The target is the surface-adhesin protein E-like domain-containing protein of Acinetobacter baumannii.

Target sequence: MKKVLICLSTITVTSNTVAANWGFFLESNGVKQYLDRDSLNIDSKKNTVSYWEKREGKLGTEKGKKVSKYLALNKFYCNDNAYQIIEFHTYDASGLAITNVIQPSSKIRIVPDSISEDMYLAACEDTKK

Starting antibody Fv, numbered sequentially along each chain: VH: QVQLQESGPGLVKPSETLSLTCTVSGFSVSDYNLHWVRQAPGKGLEWLGVITSSGRTYYNTPFTSRLTISVDTSKNQFSLKLSSVTAADTAVYYCARFKSRVLDHWGQGTLVTVSS VL: EIVLTQSPDFQSVTPKEKVTITCRASQSVNSRFHWYQQKPDQSPKLLIKHIPFHASGIPSRFSGSGSGTDFTLTINSLEAEDAATYYCQQVMSKPLTFGQGTKLEIK

Co-folded model of the target and the binder:
């Protein structure tokens, strides 16, 4: 179990030094989804692909606040038809964080006709399936 | 290595049937949707049709009465027949594999000329 | 049928310039939108897939962007080997359709 570490002192530096290069990917059910072209990380040996995504639009509410933005680091397991949410963050309209989860999820099987399937098919190449 | 290669006669007379075969290696024709695309000299790309991994076919509207796409699993090949050809059917013909919703590999193309 | 309209049809460009090619779809195609490069006397080669993703082996100077019905292919520092015709494509619905093509030539 990883210890939770609060890294407040470097936040402004990380946002500027890791400036996102958002590319539109798709829109479904009132939600627009983008990926950060500069965060793309390919591990050819394990056949995994990871990158940051951003979602905007009809994201619902959390803790009584309307969610304005969702950011997540996703890792796709191209051999396993699965992915993992490594971390995710939600924000209100003023840019204040609502939820921050830095503990990786379990592997999630790709569901047919889902947004995650579209991302999986786009990110993964030359799998044996 | 994934490879596709078109073969067939380079010259076909008007009103006859154009017949091409695509020979593939590095994958099985039964595992993917397989497409034909053509390009008239100096023109853009035109989608002709597809045969799915389940054997269903879909043809672009102008070709529904003249086009047949078929597969021969034992030879790992798929084929195109276009009947009643005219000079307008002169083109380079490409076969291509559809994977993950993209035409990821194409053959080299073969020029077919329709001439009296 | 989804019509794709590219602009420009032709562009004469100088090496190291930034080049922008646009493609407009007659209706939304989401992530089912790709770019192909075709050099003289060669078959088309997958260049950009699913809007922003590079195909294997494609240099970083190429980038894809767009949303809704308006899409852009950018070459940030043109090289002589980039002289080719570029096609956008949608696979949202049958028939699959291509844009009419954009030919880039080197001055």
């Amino acid at each position: 179990m990883k210890k939770v570490l609060i890294c407040l002192s470097t936040i402004t530096v990380t946002s500027n030094t890791v400036a996102a290069n958002w590319g539109f990917f798709l829109e479904s059910n009132g939600v627009k989804q983008y990926l950060d072209r500069d965060s793309l990380n390919i591990d050819s040996k394990k056949n995994t692909v990871s990158y940051w995504e951003k979602r905007e639009g009809k994201l619902g509410t959390e803790k009584g606040k309307k969610v304005s933005k969702y950011l997540a680091l996703n890792k796709f397991y191209c051999n396993d038809n699965a992915y993992q949410i490594i971390e995710f963050h939600t924000y209100d309209a003023s840019g204040l964080a609502i939820t921050n989860v830095i503990q990786p999820s379990s592997k999630i099987r790709i569901v047919p006709d889902s947004i995650s399937e579209d991302m999986y098919l786009a990110a993964c190449e030359d799998t044996k399936k | 290595q994934v490879q596709l290669q078109e073969s067939g006669p380079g010259l076909v007379k008007p009103s006859e049937t154009l017949s091409l075969t695509c020979t593939v290696s590095g994958f099985s024709v039964s595992d993917y949707n397989l497409h034909w695309v053509r390009q008239a000299p100096g023109k853009g790309l035109e989608w002709l049709g597809v045969i799915t991994s389940s054997g269903r076919t879909y043809y672009n509207t102008p070709f529904t009465s003249r086009l047949t796409i078929s597969v021969d699993t034992s030879k790992n090949q798929f084929s195109l027949k276009l009947s009643s050809v005219t000079a307008a059917d002169t083109a380079v013909y490409y076969c291509a594999r559809f994977k993950s919703r993209v035409l990821d590999h194409w053959g080299q193309g073969t020029l077919v000329t329709v001439s009296s | 049928e989804i019509v794709l309209t590219q602009s420009p049809d032709f562009q004469s460009v100088t090496p190291k310039e930034k080049v922008t090619i646009t493609c407009r779809a007659s209706q939304s195609v989401n992530s089912r939108f790709h770019w192909y490069q075709q050099k003289p006397d060669q078959s088309p080669k997958l260049l950009i897939k699913h809007i922003p993703f590079h195909a294997s082996g494609i240099p970083s100077r190429f980038s894809g962007s767009g949303s809704g019905t308006d899409f852009t292919l950018t070459i940030n520092s043109l090289e002589a080997e980039d002289a080719a015709t570029y096609y956008c494509q949608q696979v949202m619905s049958k028939p699959l359709t291509f844009g009419q093509g954009t030919k880039l030539e080197i001055k």

Every structure and binding effect described here was computed, not measured.

The first step, light-chain N30S/R32N/P52F, gave a far worse predicted binder than the starting design. Light-chain Asn30 had touched target Leu26 and hydrogen-bonded to the Glu27 backbone, Arg32 had formed a salt bridge with target Asp118, and Pro52 had only grazed the surface. The variant could not be placed reliably on the target, so no one swap could be blamed.

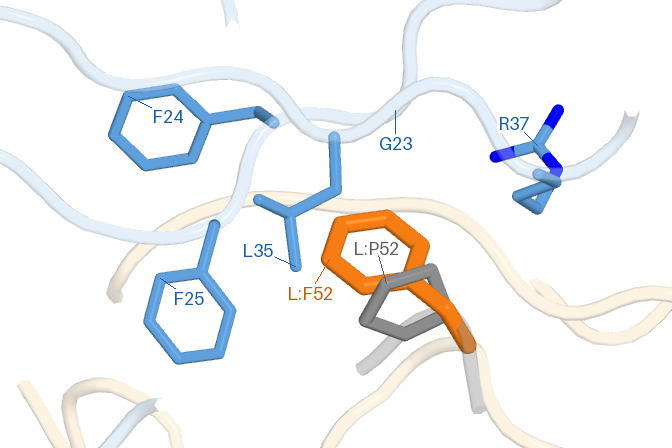
Light-chain P52F, with the old side chain gray, the new one orange, and target Gly23, Phe24, Phe25, Leu35 and Arg37 blue. These views use one predicted model apiece and draw its polar contacts as dashes; the discussion ignores those that don't recur across predictions.

The second step, heavy-chain K99R/S100R with light-chain R32T, greatly weakened predicted affinity relative to the start. Heavy-chain Lys99 had brushed target Asp126, and Ser100 had rested on target Leu121. Again no dependable complex emerged. Both steps removed light-chain Arg32, which suggested, without isolating it, that its charge pairing mattered.

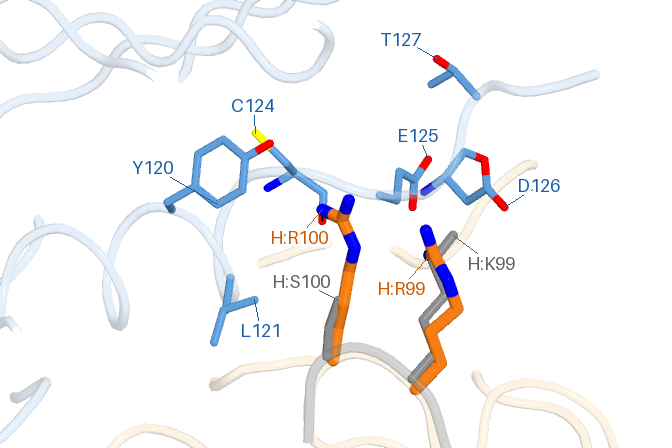
Heavy-chain K99R/S100R beside target Leu121, Cys124, Glu125 and Asp126.

The third step, heavy-chain D104S with light-chain P52F, greatly strengthened the modelled interaction and became the best design so far. Light-chain Phe52 lay against target Gly23, Phe25, Leu35 and Arg37, although light-chain Ile51 and Ser67 lost touch with target Phe24. Heavy-chain position 104 made no lasting contact before or after. Covering a largely nonpolar patch of the target's strands was the likelier source of the gain, but the swaps were not separated.

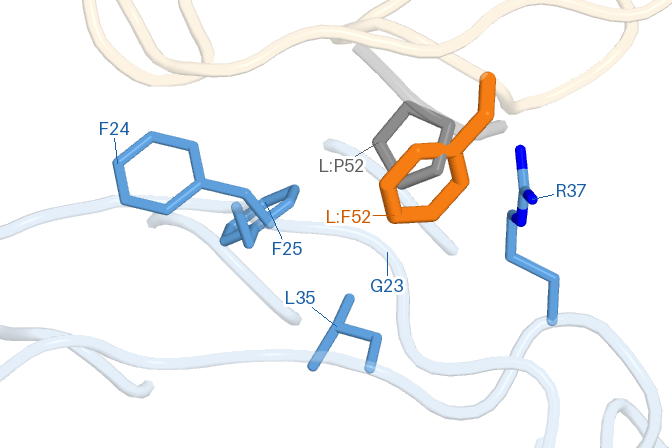
Light-chain P52F among target Gly23, Phe24, Phe25, Leu35 and Arg37.

Binding-wise, the next variant, heavy-chain S100M, was predicted to be improved, and it was carried forward. Serine had touched only target Leu121, while the longer, flexible methionine also reached Cys124, Glu125 and Asp126, plausibly burying more surface. Light-chain Lys49 also gained hydrogen bonds to the target backbone at Ala122 and Cys124.

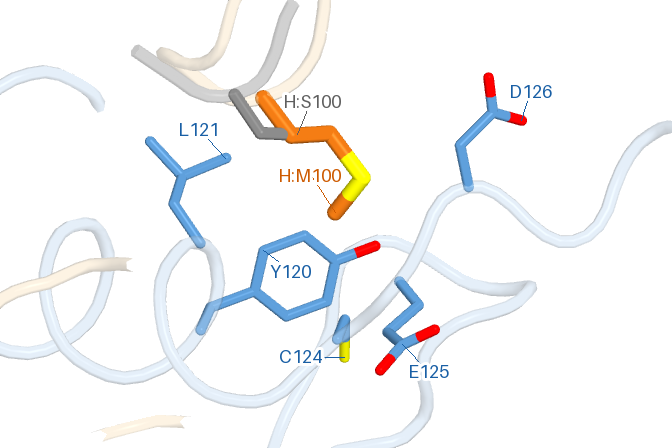
Heavy-chain S100M with target Tyr120, Leu121, Cys124, Glu125 and Asp126.

In the light-chain S31M/F53Q variant, the binder's computed hold was far weaker than in the best design so far. Light-chain Ser31 had sat against target Phe25, their backbones hydrogen-bonded, and Phe53 had nestled among target Leu35, Tyr51, Ala122 and Ala123. Polar glutamine would seem ill suited to that hydrophobic site, but there was no trustworthy structure to apportion the loss.

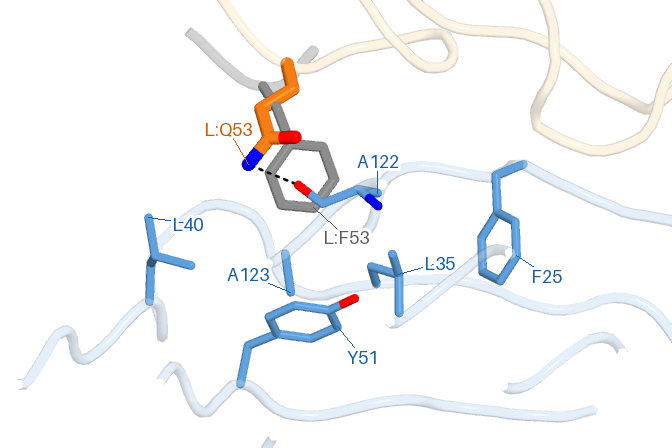
Light-chain F53Q near target Leu35, Tyr51, Ala122 and Ala123.

With light-chain F53T alone, the design was expected to bind far more weakly. No reliable binding arrangement was found. Threonine was probably too short and polar to replace a ring that spanned from the target's strands, at Leu35 and Tyr51, to its helix, at Ala122 and Ala123.

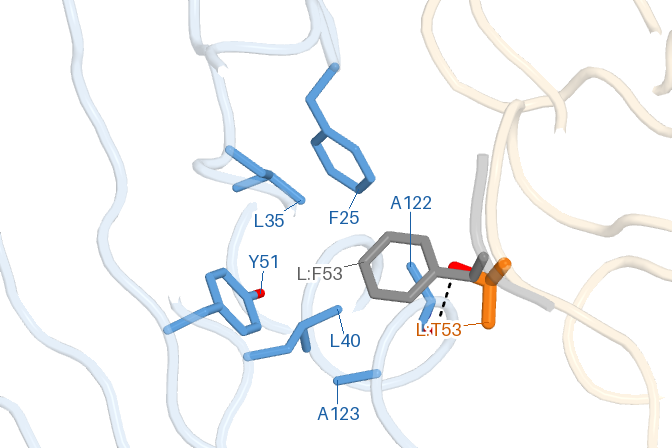
Light-chain F53T near target Leu35, Tyr51, Ala122 and Ala123.

Light-chain S31F came out as a far worse predicted binder, with no convincing placement on the target. The small serine had allowed a close backbone pairing with target Phe25, and a bulky ring may have left no room for it. The same crowding could have applied to the earlier methionine.

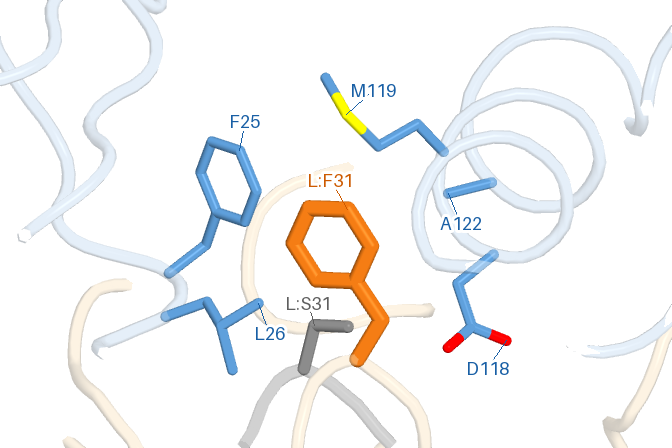
Light-chain S31F beside target Phe25, Leu26, Asp118, Met119 and Ala122.

Heavy-chain R97K with light-chain F53Y sharply lowered predicted affinity. Heavy-chain Lys97 kept the salt bridge to target Asp126, but Lys99 lost its own, while heavy-chain Val2 picked up target Lys128 and Lys129. Light-chain Tyr53 retained target Leu35 and Ala122 and gained Leu40, but gave up Tyr51 and Ala123. The added hydroxyl may have fitted poorly in this nonpolar site, though either swap could have contributed.

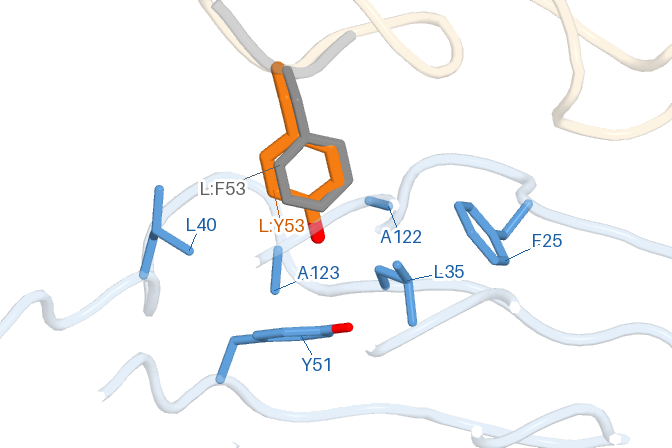
Light-chain F53Y among target Leu35, Leu40, Tyr51, Ala122 and Ala123.

The thing to know about heavy-chain K99G is that it strengthened the predicted interaction, and so joined the best design so far. Glycine gave up the lysine's salt bridge and scarcely reached target Asp126. However, heavy-chain Ser104 and His105 now settled against that aspartate, and Met100 extended to target Tyr120. Glycine's small size and backbone freedom probably let the CDR-H3 loop seat better.

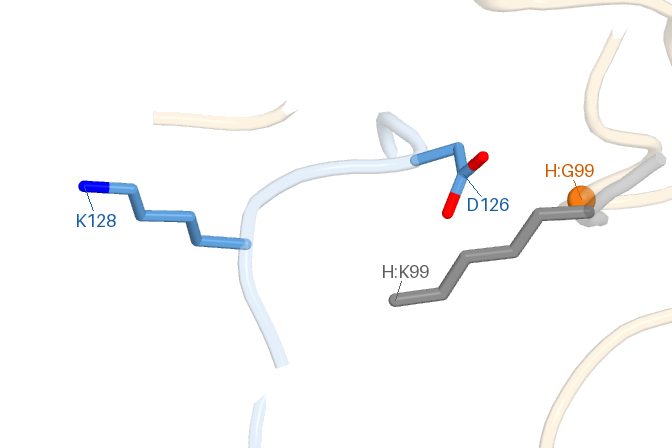
Heavy-chain K99G with target Asp126 and Lys128.

Predicted binding of the heavy-chain G99K/M100G/S104D variant was impaired. The restored Lys99 only skimmed target Glu125, and Gly100 kept just a trace of the methionine's contact with target Tyr120, Leu121, Cys124 and Asp126. Heavy-chain Asp104 lost the serine's hydrogen bond to target Asp126, and light-chain His50 let go of target Leu121. Repulsion between the two aspartates was a plausible cause, though not an isolated one.

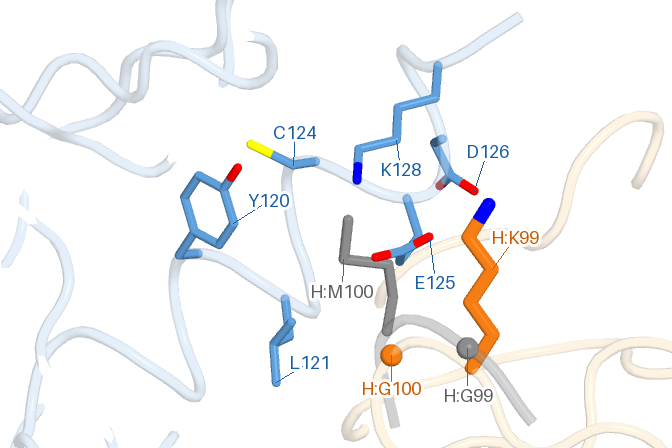
Heavy-chain G99K/M100G beside target Tyr120, Leu121, Cys124, Glu125 and Asp126.

In the heavy-chain S54N/M100G variant, the modelled hold was about unchanged, and the swaps were not kept. Position 54 had no stable contact either way. Gly100 traded the methionine's packing for backbone hydrogen bonding to target Thr127, while heavy-chain Asp31 and Phe98 met target Lys128 and Lys129, respectively. These gains apparently also offset the departure of heavy-chain Ser104 and His105 from target Asp126. Losing methionine was therefore unlikely to explain the previous step by itself.

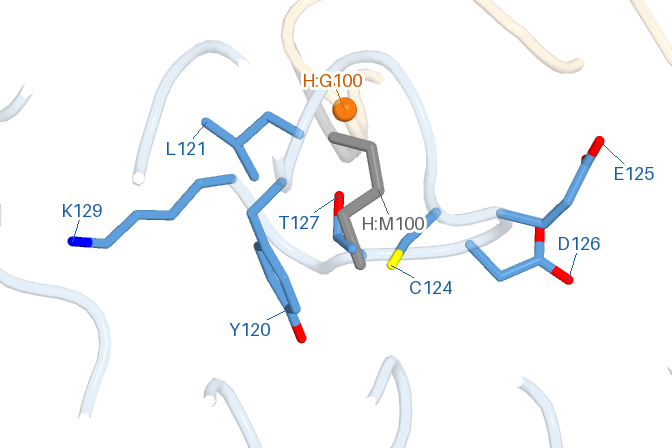
Heavy-chain M100G with target Leu121, Cys124, Asp126, Thr127 and Lys129.

Compared with the best design so far, heavy-chain R97A was expected to bind more weakly. Arginine had formed a salt bridge with target Asp126 and a hydrogen bond to the Thr127 backbone, and alanine could supply neither. Heavy-chain residues 100 to 102 gained contacts with target Glu125, but Met100 left target Tyr120, Cys124 and Asp126. The arginine seemed to keep the two loops aligned.

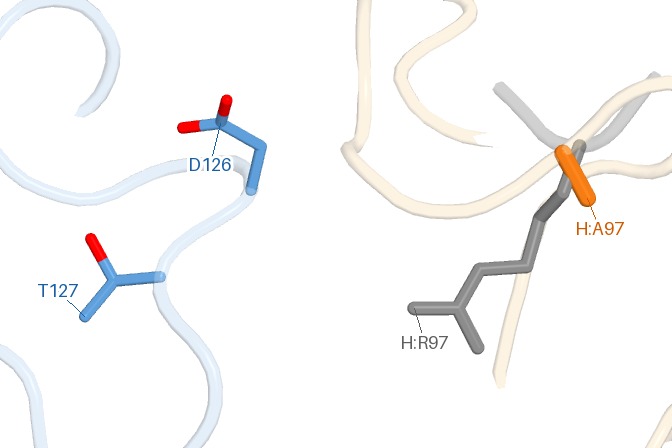
Heavy-chain R97A beside target Asp126 and Thr127.

Heavy-chain M100S/S104N with light-chain F52L made a better predicted binder, and all three swaps were adopted. Heavy-chain Ser100 replaced packing with hydrogen bonds to the target backbone at Cys124, Asp126 and Thr127, and to the Thr127 side chain. Heavy-chain Asn104 kept only a faint contact with target Asp126, but heavy-chain Asp31, Tyr32 and Phe98 engaged target Lys128, Asp126 and Lys129, respectively. Light-chain Leu52 still covered target Gly23, Phe25 and Leu35, though not Arg37. The polar network along the end of the target chain may have driven the gain, but no swap could be credited alone.

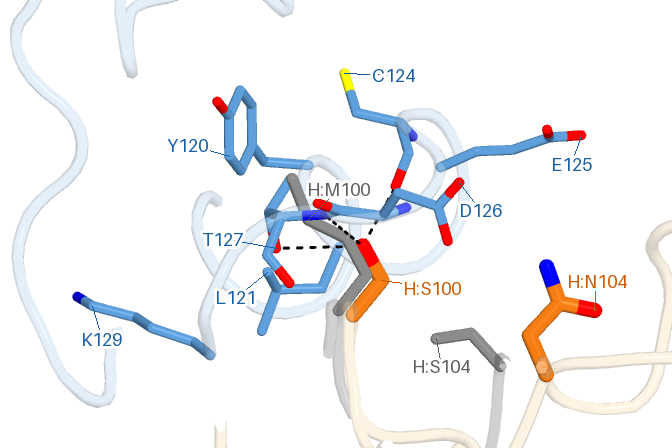
Heavy-chain M100S/S104N with target Cys124, Asp126, Thr127 and Lys129.

Heavy-chain S100N left predicted affinity about where it was, so serine stayed. Asparagine also hydrogen-bonded to the target backbone, now at Leu121, Cys124, Thr127 and Lys128. Heavy-chain Asp31 moved its salt bridge from target Lys128 to Lys129, and Tyr32 lost its bond to target Asp126. One polar network had apparently been exchanged for a comparable one.

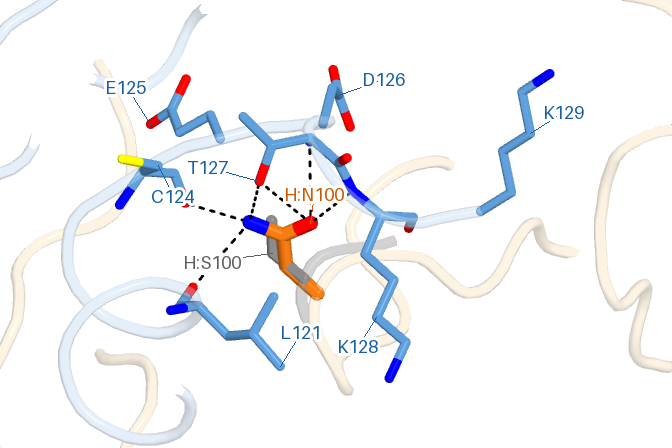
Heavy-chain S100N with target Leu121, Cys124, Thr127, Lys128 and Lys129.

The heavy-chain F98S swap greatly weakened the computed interaction. The ring had lain against target Lys129, whereas serine found no steady partner. Heavy-chain Tyr32 and Ser100 also lost hydrogen bonds to the target backbone, although heavy-chain Asp31 gained backbone pairing with target Lys129. Phenylalanine probably braced the surrounding polar network as well as touching the target.

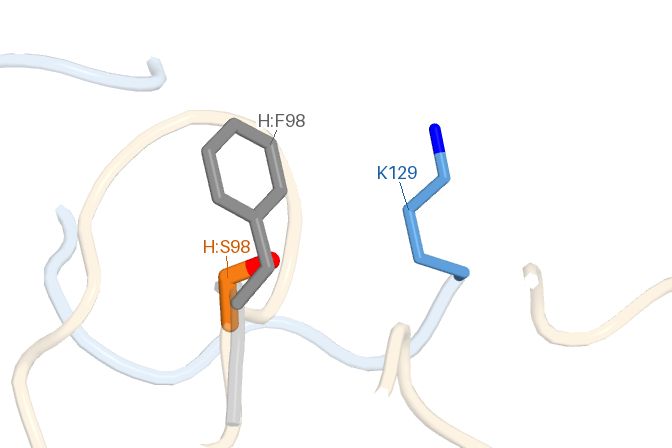
Heavy-chain F98S beside target Lys129.

With heavy-chain S100F and light-chain R32K/S56T, binding was predicted to be impaired. Heavy-chain Phe100 leaned on target Leu121, Cys124, Glu125 and Asp126 but lacked the serine's hydrogen bonds, and heavy-chain Asp31 lost target Lys128. Light-chain Lys32, though still positive, did not keep the salt bridge to target Asp118. New polar contacts from light-chain Thr56 and Lys49 to target Glu125 apparently fell short of compensating.

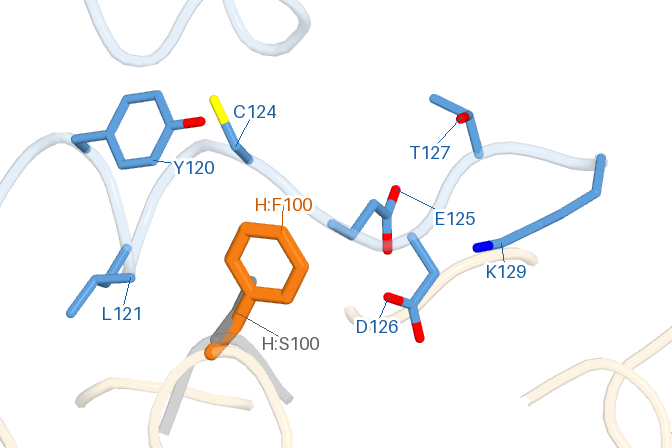
Heavy-chain S100F among target Leu121, Cys124, Glu125, Asp126 and Thr127.

The best design overall came from the M100S/S104N/F52L step. It differed from the start by heavy-chain K99G/D104N and light-chain P52L, and was predicted to bind far better, with a confidently modelled interface.

Final sequence: VH: QVQLQESGPGLVKPSETLSLTCTVSGFSVSDYNLHWVRQAPGKGLEWLGVITSSGRTYYNTPFTSRLTISVDTSKNQFSLKLSSVTAADTAVYYCARFGSRVLNHWGQGTLVTVSS VL: EIVLTQSPDFQSVTPKEKVTITCRASQSVNSRFHWYQQKPDQSPKLLIKHILFHASGIPSRFSGSGSGTDFTLTINSLEAEDAATYYCQQVMSKPLTFGQGTKLEIK

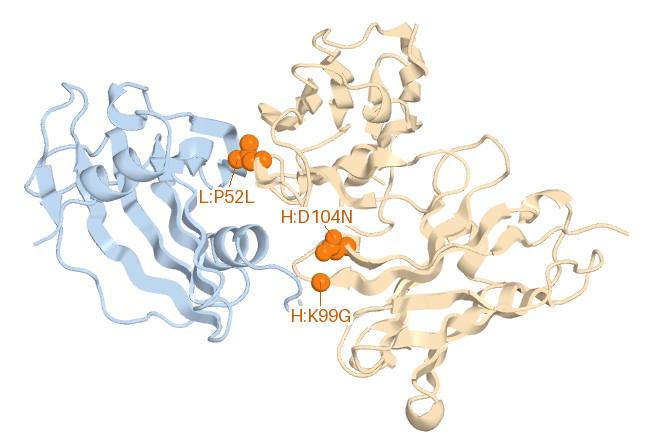
The whole final complex, with the target pale blue, the binder pale orange, and side chains that differ from the start as orange spheres.

On the light chain, the predictions favored hydrophobic cover for the target's strands and the adjoining helix: leucine or phenylalanine at 52 over target Phe25 and Leu35, and phenylalanine at 53 between target Tyr51 and Ala122. They also favored a small serine at 31 for backbone pairing with target Phe25, and probably arginine at 32 for target Asp118, although that arginine was never changed alone.

On the heavy chain, they favored a CDR-H3 fitted to the target's loop from Cys124 to Lys129, with arginine at 97 for target Asp126, phenylalanine at 98 and glycine at 99. Position 100 depended on its neighbors: methionine helped early, but the best setting used a hydrogen-bonding serine, with asparagine about equal. Heavy-chain Arg101 paired with target Glu117 and Asp118 and was never varied. The changes to avoid, by these predictions, were bulk at light-chain 31, smaller or more polar residues at light-chain 53, truncation of heavy-chain 97 or 98 and, less certainly, a negative charge at heavy-chain 104 near target Asp126.